This round-by-round account concerns a 70-residue minibinder aimed at RecX from Anaerovibrio, a regulatory protein of the family that modulates the recombinase RecA; the sequence used may be only one domain of it. Nothing here comes from the bench: the structures are modelled, and each effect is called from how confident a structure prediction model is in the interface.

The site poses a mixed chemical problem. One target helix offers a small nonpolar patch, A18, V21 and L24, interleaved with the polar or charged K19, D22, S25 and R26. On one side lies a loop with P12, K13, P14 and S15; on another sit W54, K58, H59 and Y60. A binder has to cover the greasy and aromatic surface while finding partners for a good deal of positive charge.

Target sequence: MINKTSRGKNSPKPSAKAKAVDLLSRSDQSVRRLTEKLTRKEYSEDEIKETIEWLQGKHYIDDEAGCRRRFEYLYESSSYSVKQICAKLMQKGYDSSLVRSCVPDDIYTRELEKAGRVVRSRFKPGADLRKMQQYMYGKGFDYSAARDAIDDYRQEWPEEDE
Starting binder sequence: MSLIERVVEELSKIVPMTPSQKKFIRKIARGMLEELREEAKKEGKDLTPEEEKEAVVELLREFVEAQKEN

Predicted starting complex, target first:
């Protein structure tokens, strides 16, 4: 776009670098997502490429570190299944192989704990077993962890319904 | 308090920033100032303290403008 010297009052367009810094100061951004946001703000492809190369060359952006940081945050602080965490990271533009590399070798204990919180929050004692199974599987929990979480919850129920 | 710390603190009075945002902005400002110093040194020059201040202020002014465009 040819900028013919005059600008809209009170809102001159910042450089792509300044805009990228603003976005990164608020949260981690994948290279793909940052590129999309700068494109939507109508920066040129050349200016975006230059900005991304600058950010990467100075290590101001790092998809590996950003992906791992976000994974670890969600893994610790949320009740999302690991499968759902991975889907959310790919939606943020991180490569699938990178996302998979963040997953610990053994997630059973974590998945059992989080599945237990989810099933207790969603269902009251006496709930239908198949509905609980369907719901937990639909949320992406590992089958063994979901099964064990449901079984643990059911053991807490009153025996009145036998 | 360093020049960058002073300017970022003054900026925070105008633009709300979390401590995490301030830390990131200081990191960027240091890196860009170092780039300017290196370029000046290649031309046989040293930046004066006033030139360094102007560069930091201009960079952070662009950040303020980027925030307004949201």
């Amino acid at each position: 776009m040819i900028n013919k010297t005059s600008r809209g009052k009170n809102s001159p367009k910042p450089s792509a670098k300044a805009k990228a810094v603003d976005l990164l100061s608020r949260s981690d951004q994948s290279v793909r997502r940052l590129t999309e946001k700068l494109t939507r703000k109508e920066y040129s492809e050349d200016e975006i490429k230059e900005t991304i190369e600058w950010l990467q060359g100075k290590h101001y952006i790092d998809d590996e570190a950003g992906c791992r940081r976000r994974f670890e945050y969600l893994y610790e602080s949320s009740s999302y299944s690991v499968k759902q965490i991975c889907a959310k990271l790919m939606q943020k533009g991180y490569d699938s192989s990178l996302v998979r590399s963040c997953v610990p070798d053994d997630i059973y204990t974590r998945e059992l704990e989080k599945a237990g919180r989810v099933v207790r929050s969603r269902f009251k004692p006496g709930a239908d077993l198949r509905k609980m199974q369907q719901y937990m599987y639909g949320k992406g929990f590992d089958y063994s962890a979901a099964r064990d979480a449901i079984d643990d919850y059911r053991q807490e129920w009153p025996e009145e319904d036998e | 308090m360093s020049l960058i710390e002073r300017v970022v603190e003054e900026l925070s009075k105008i633009v709300p920033m979390t401590p995490s945002q301030k830390k990131f902005i200081r990191k960027i400002a240091r890196g860009m100032l170092e780039e300017l110093r290196e370029e000046a040194k290649k031309e046989g020059k040293d930046l004066t303290p006033e030139e360094e201040k102007e560069a930091v202020v201009e960079l952070l002014r662009e950040f303020v403008e980027a925030q307004k465009e949201n």

The starting binder meets this surface with two helices. From helix 2, F24 and I28 cover V21, while E35 pairs with K58. From helix 3, F63 lies over V21 and D22, and A66 sits near P14, A18 and K19. This is the first running best.

Round 1 tries F24H, in the stretch of helix 2 that faces the target helix. The modelled interface deteriorates. F24 rests on V21, L24 and S25; for H24 the model finds no placement to trust. H keeps a ring, but a smaller and more polar one, which probably suits V21 and L24 less well. The running best is unchanged.

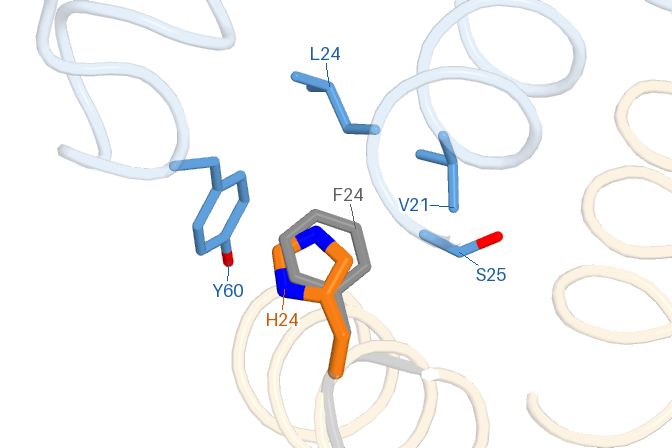
F24H, with the old side chain in gray, the new one in orange and target residues V21, L24, S25 and Y60 in blue, laid onto the earlier design's pose. In every panel, a dashed line is a polar contact in that particular model; some don't hold up in repeat predictions, and the text doesn't count them.

Round 2 takes Q21L, one helical turn before F24. This too is a predicted loss, and the mutation is dropped. Q21 lies against the target's S25, and L21 has no reliably modelled position. L is about as large as Q but has no polar group to offer a serine, which may be the reason.

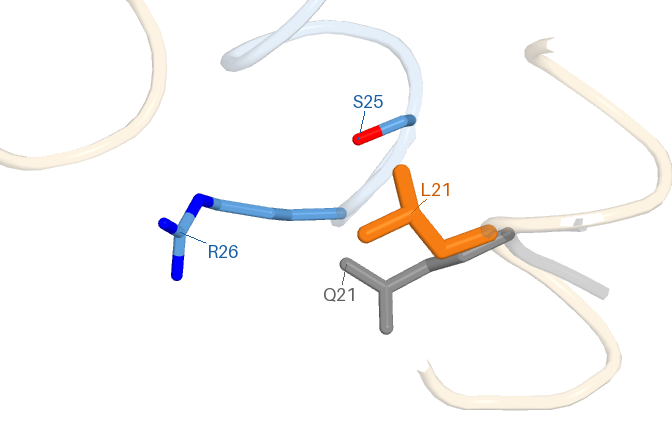
Q21L beside target residues S25 and R26, laid onto the earlier design's pose.

Round 3 turns to E69Q, in the loop after helix 3. The modelled interaction holds level, so E69 stays. E69 leans on P14; Q69 makes only slight contact with the loop from S11 to P14 and with K19. The negative charge seems to matter little here, even with lysines close by.

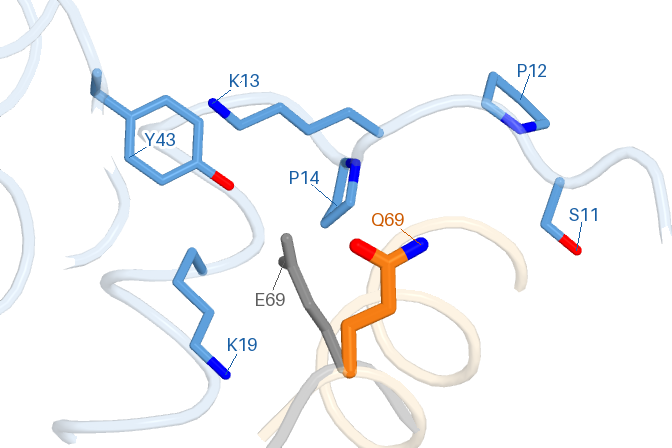
E69Q beside target residues S11, P12, K13, P14, K19 and Y43.

Round 4 places an aromatic near the same loop with E65W, on helix 3. The modelled interface improves, and W65 enters the running best. E65 only grazes P12 and P14, whereas W65 lies across S11, P12, K13 and P14. A broad, flat aromatic is a natural partner for prolines, and that extra coverage is the likely source of the gain.

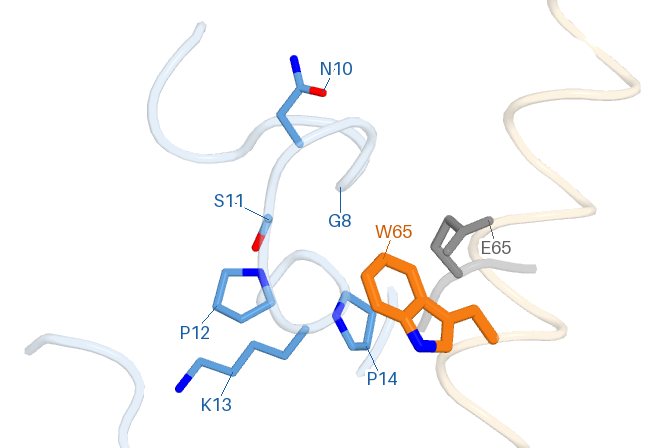
E65W beside target residues G8, N10, S11, P12, K13 and P14.

Round 5 returns to helix 2 with F24N. The predicted loss is large, and F24 is kept. The ring's contacts with V21, L24 and S25 give way to a side chain the model can't place with confidence. N is small and polar, so it probably leaves the nonpolar patch uncovered.

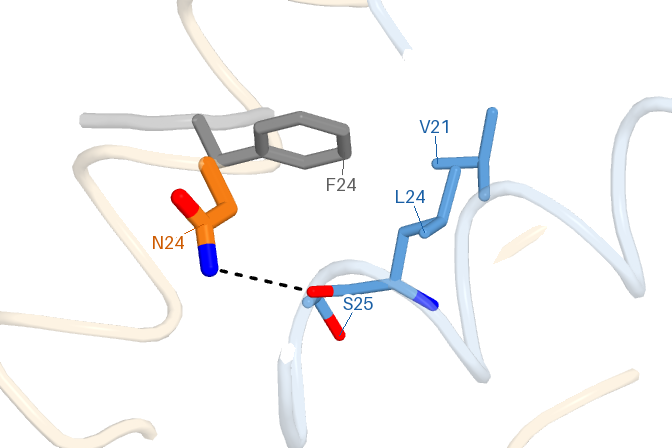
F24N beside target residues V21, L24 and S25.

Round 6 tests E35Q, near the end of helix 2. The modelled interaction gets weaker, and the mutation isn't kept. E35 hydrogen-bonds to W54 and forms a salt bridge with K58; Q35 has only marginal contact with either. Q is nearly the same size but carries no charge, so the missing salt bridge is the likely cost.

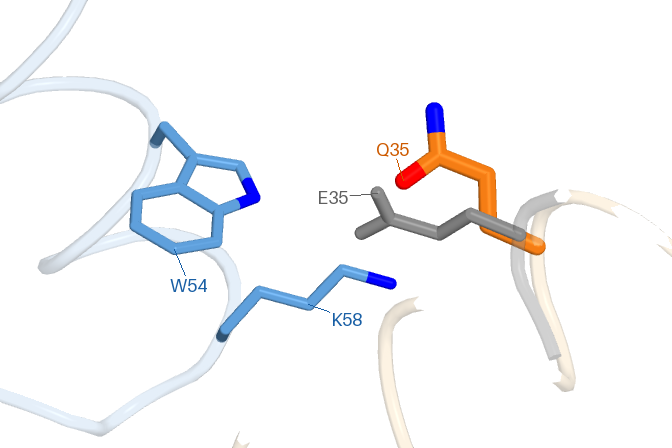
E35Q beside target residues W54 and K58.

Round 7 changes four positions at the end of the binder together: E62A + A66M + Q67E + E69P. The modelled interface deteriorates badly, and none of the four is carried forward. Before, E62 hydrogen-bonds to S15, A66 nestles among P14, A18 and K19, Q67 touches D22, and the backbones of A66 and E69 both bond to K19. Afterwards none of the four has a dependable position. Lost polar contact, added bulk, a negative charge facing D22 and a proline could each contribute, but the round can't separate them.

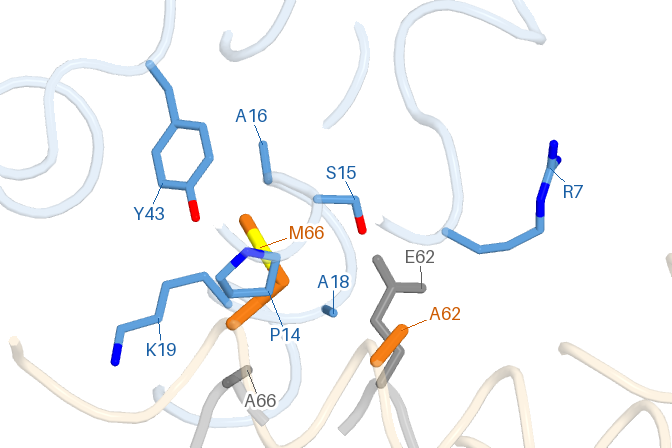
A66M and E62A beside target residues R7, P14, S15, A16, A18, K19 and Y43, laid onto the earlier design's pose.

Round 8 reverses a charge with E58R, near the start of helix 3. The predicted effect is neutral, and E58 stays. E58 forms a salt bridge with the target's R7, while R58 has no lasting contact. Since losing the pair costs nothing visible, it probably adds little to the modelled interface.

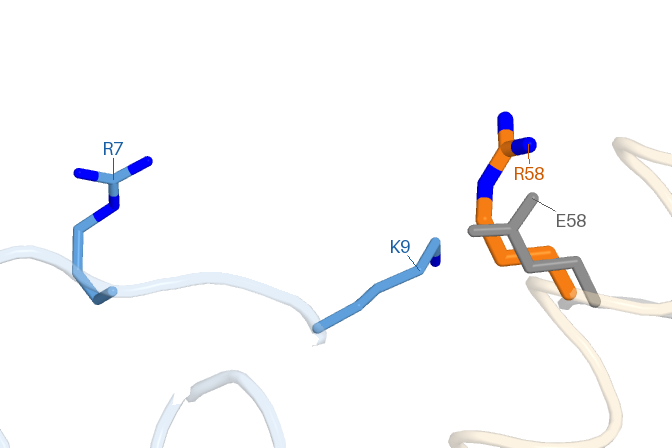
E58R beside target residues R7 and K9.

Round 9 tries F63L, on the face of helix 3 that meets the target helix. The modelled interaction is no stronger and no weaker, so F63 remains. F63 covers V21 and D22; L63 keeps V21, gives up D22 and reaches I2 and A18, while the binder's M32 and L59 also come to touch I2. A smaller nonpolar side chain appears able to do the job here, helped perhaps by those new neighbours.

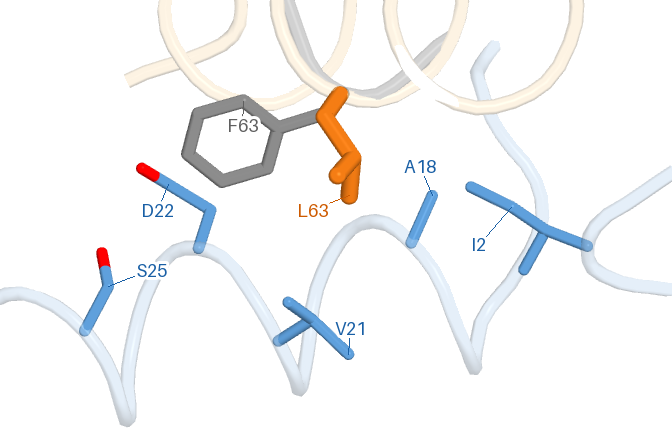
F63L beside target residues I2, A18, V21, D22 and S25.

Round 10 asks about F24 once more, this time with F24I. Again there is a large predicted loss, and F24 holds its place. I24 is nonpolar, yet the model gives it no confident position over V21, L24 and S25. Greasiness alone therefore seems insufficient; the size and flat shape of the ring probably count as well.

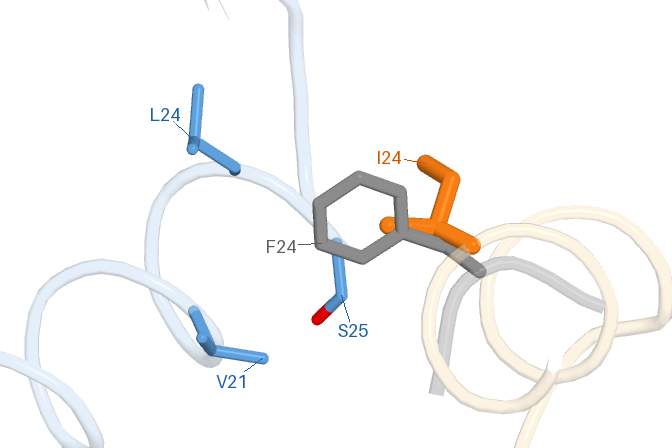
F24I beside target residues V21, L24 and S25.

Round 11 makes a single change on helix 3, Q67M. The modelled interface improves greatly, and M67 joins W65 in the running best. The side chain at 67 touches D22 before and after. What is new is a hydrogen bond from the backbone of M67 to R26, and F63 moves its contact from D22 to A18. M is flexible and nonpolar, which may help this edge settle, but the contacts only partly account for so large a gain.

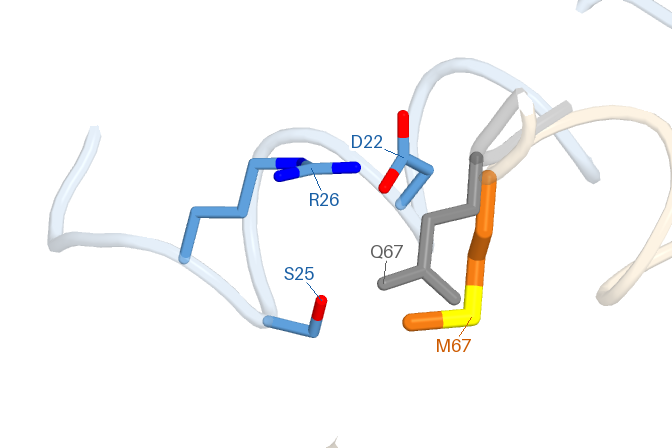
Q67M beside target residues D22, S25 and R26.

Round 12 keeps the charge but changes the side chain with K27R, on helix 2. The modelled interface stays about where it was, and K27 is retained. Both residues lie against Y60, and R27 adds a side-chain hydrogen bond to the backbone of H59. W65 also picks up S11. The additional bond doesn't register as a gain, perhaps because K already uses Y60 well.

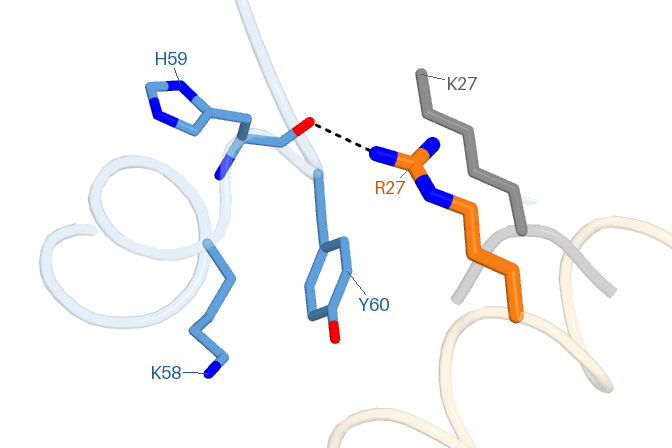
K27R beside target residues K58, H59 and Y60.

Round 13 fills a bare spot on helix 2 with G31L. The modelled interface deteriorates sharply, and G31 stays. G31 just brushes Y60; L31 presses on both H59 and Y60, but the whole pose shifts. I28 loses V21, and W54 loses both M32 and its hydrogen bond with E35. New contacts elsewhere, such as F63 with K17 and W54, don't make up for this. Most likely there is simply no room for a larger side chain.

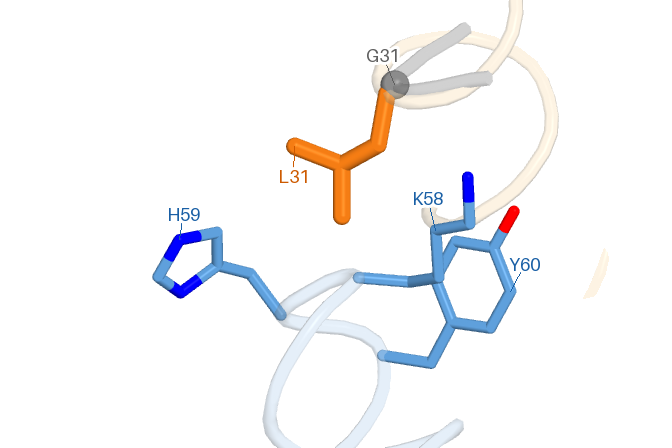
G31L beside target residues K58, H59 and Y60, with the old binder laid onto the new pose.

Round 14 combines V7E + L11A + K27R + I28V. The modelled interaction gets stronger, and all four mutations enter the running best. Positions 7 and 11, on helix 1, have no steady contact with the target either way. R27 again bonds to the backbone of H59 and covers Y60, V28 keeps I28's hold on V21 and Y60, and F24 now reaches Y60 too. K27R alone has been neutral, so the gain probably needs something else in the set, but nothing shows which part.

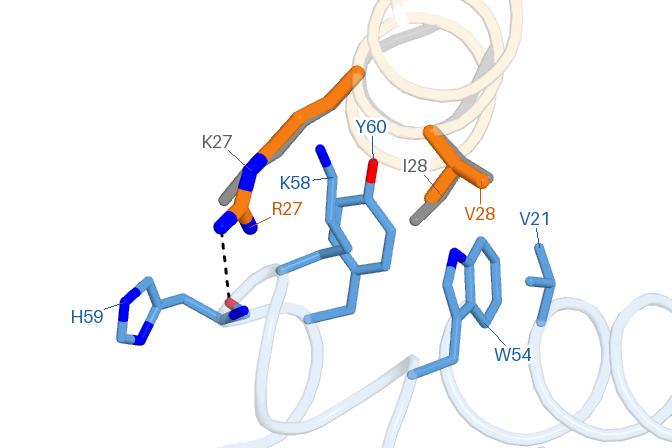
I28V and K27R beside target residues V21, W54, K58, H59 and Y60.

Round 15 repeats E69Q in this new setting. The prediction is once more unchanged, and E69 stays. Either residue rests on P14 and bonds through its backbone to K19; the only difference is that V28 now touches W54. A backbone bond doesn't depend on the side chain's charge, which fits the flat result.

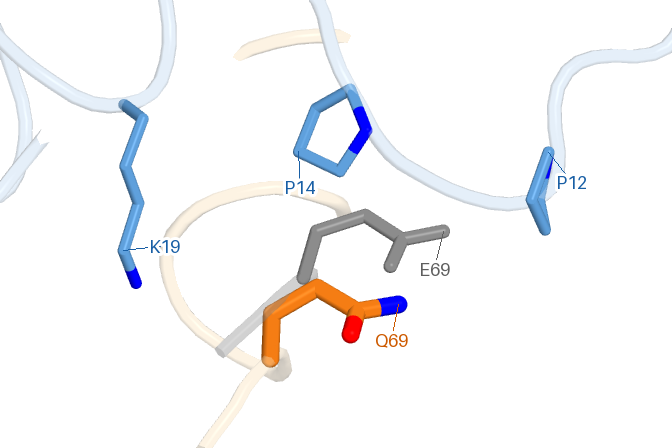
E69Q beside target residues P12, P14 and K19.

Round 16 trims helix 2 with V28A. There is a large predicted loss, and V28 is kept. V28 bridges V21 and Y60, while A28 keeps only Y60 and the pose moves. A is probably too small to fill the space against V21.

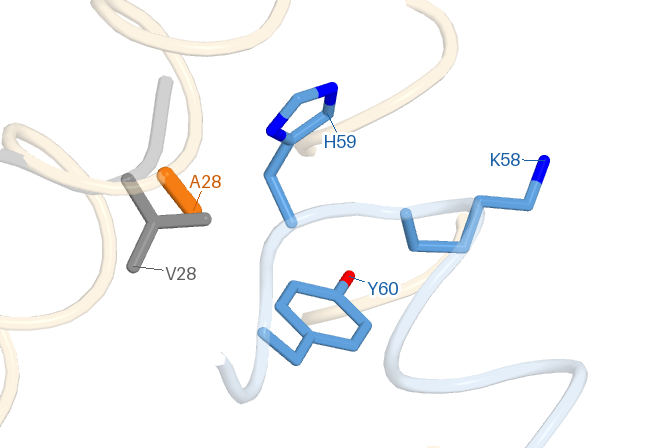
V28A beside target residues K58, H59 and Y60, with the old binder laid onto the new pose.

Round 17 groups E7V + F24L + R27L + M67F. The modelled interface becomes much worse, and all four are set aside. L24 keeps V21 and S25 but loses L24 and Y60 of the target; L27 still touches Y60 but can't bond to H59. F67 retains M67's contacts, and position 7 has none to lose. Elsewhere E69 leaves P14, and N70 loses its backbone bond to K41. The smaller side chain at 24 is a plausible contributor, given the earlier rounds there, but the shares can't be divided.

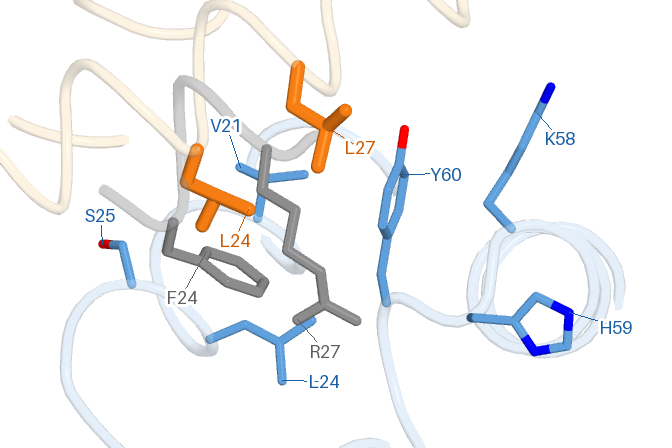
F24L and R27L beside target residues V21, L24, S25, K58, H59 and Y60.

Round 18 undoes one earlier change with R27K. The modelled interaction neither gains nor loses, and R27 stays. K27 still lies on Y60 but gives up the hydrogen bond to H59's backbone. That agrees with the reverse swap: a long, positively charged side chain serves here, and the extra bond seems optional.

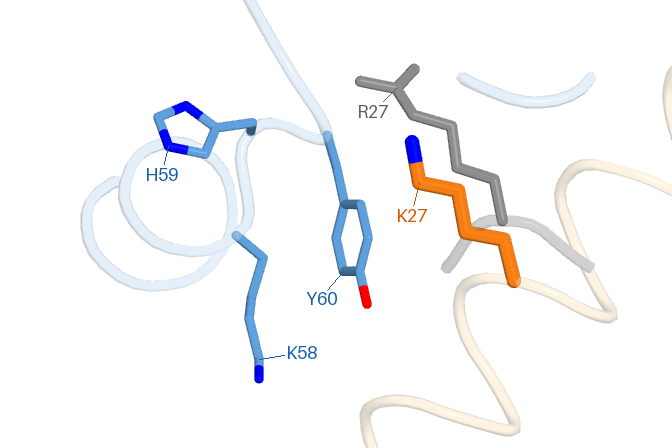
R27K beside target residues K58, H59 and Y60.

The overall best is therefore the design from Round 14, carrying E65W, Q67M, V7E, L11A, K27R and I28V. Its interface is predicted to be far better than the starting one, and its pose is modelled with confidence.

Final binder sequence: MSLIEREVEEASKIVPMTPSQKKFIRRVARGMLEELREEAKKEGKDLTPEEEKEAVVELLREFVWAMKEN

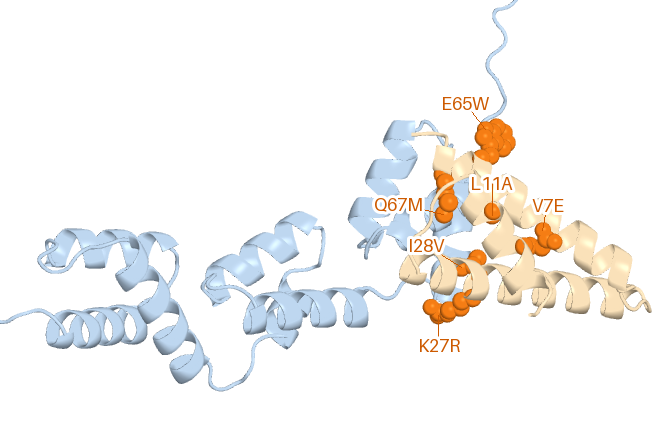
The whole final complex, with the target in pale blue, the binder in pale orange and the side chains that differ from the start as orange spheres.

For this target, the predictions favor a binder that fits the nonpolar patch closely and keeps a few well-placed polar contacts. Position 24 wants F: H, N and I all weaken the modelled interface, and L does no better within a group. Position 28 wants a branched, medium-sized nonpolar side chain; I and V both serve, while A is too small. Position 31 is best left as G. Position 63 accepts F or L.

Along the proline loop, W at 65 is favored over E. At 67, M is strongly favored over Q; F appears only in a losing group, so it remains unjudged. Among the polar positions, 35 wants the full negative charge of E opposite K58, and 21 prefers Q to L beside S25. K and R are interchangeable at 27, as are E and Q at 69, and the charge at 58 can be reversed without visible cost. E62 and A66 make sensible contacts with S15, A18 and K19, but they change only as part of a group, so keeping them is prudent rather than proven.

What to avoid is shrinking or polarizing the side chain over V21 and L24, crowding the helix beside Y60, and counting every added hydrogen bond as a gain. Whether any of these designs binds RecX is still unknown.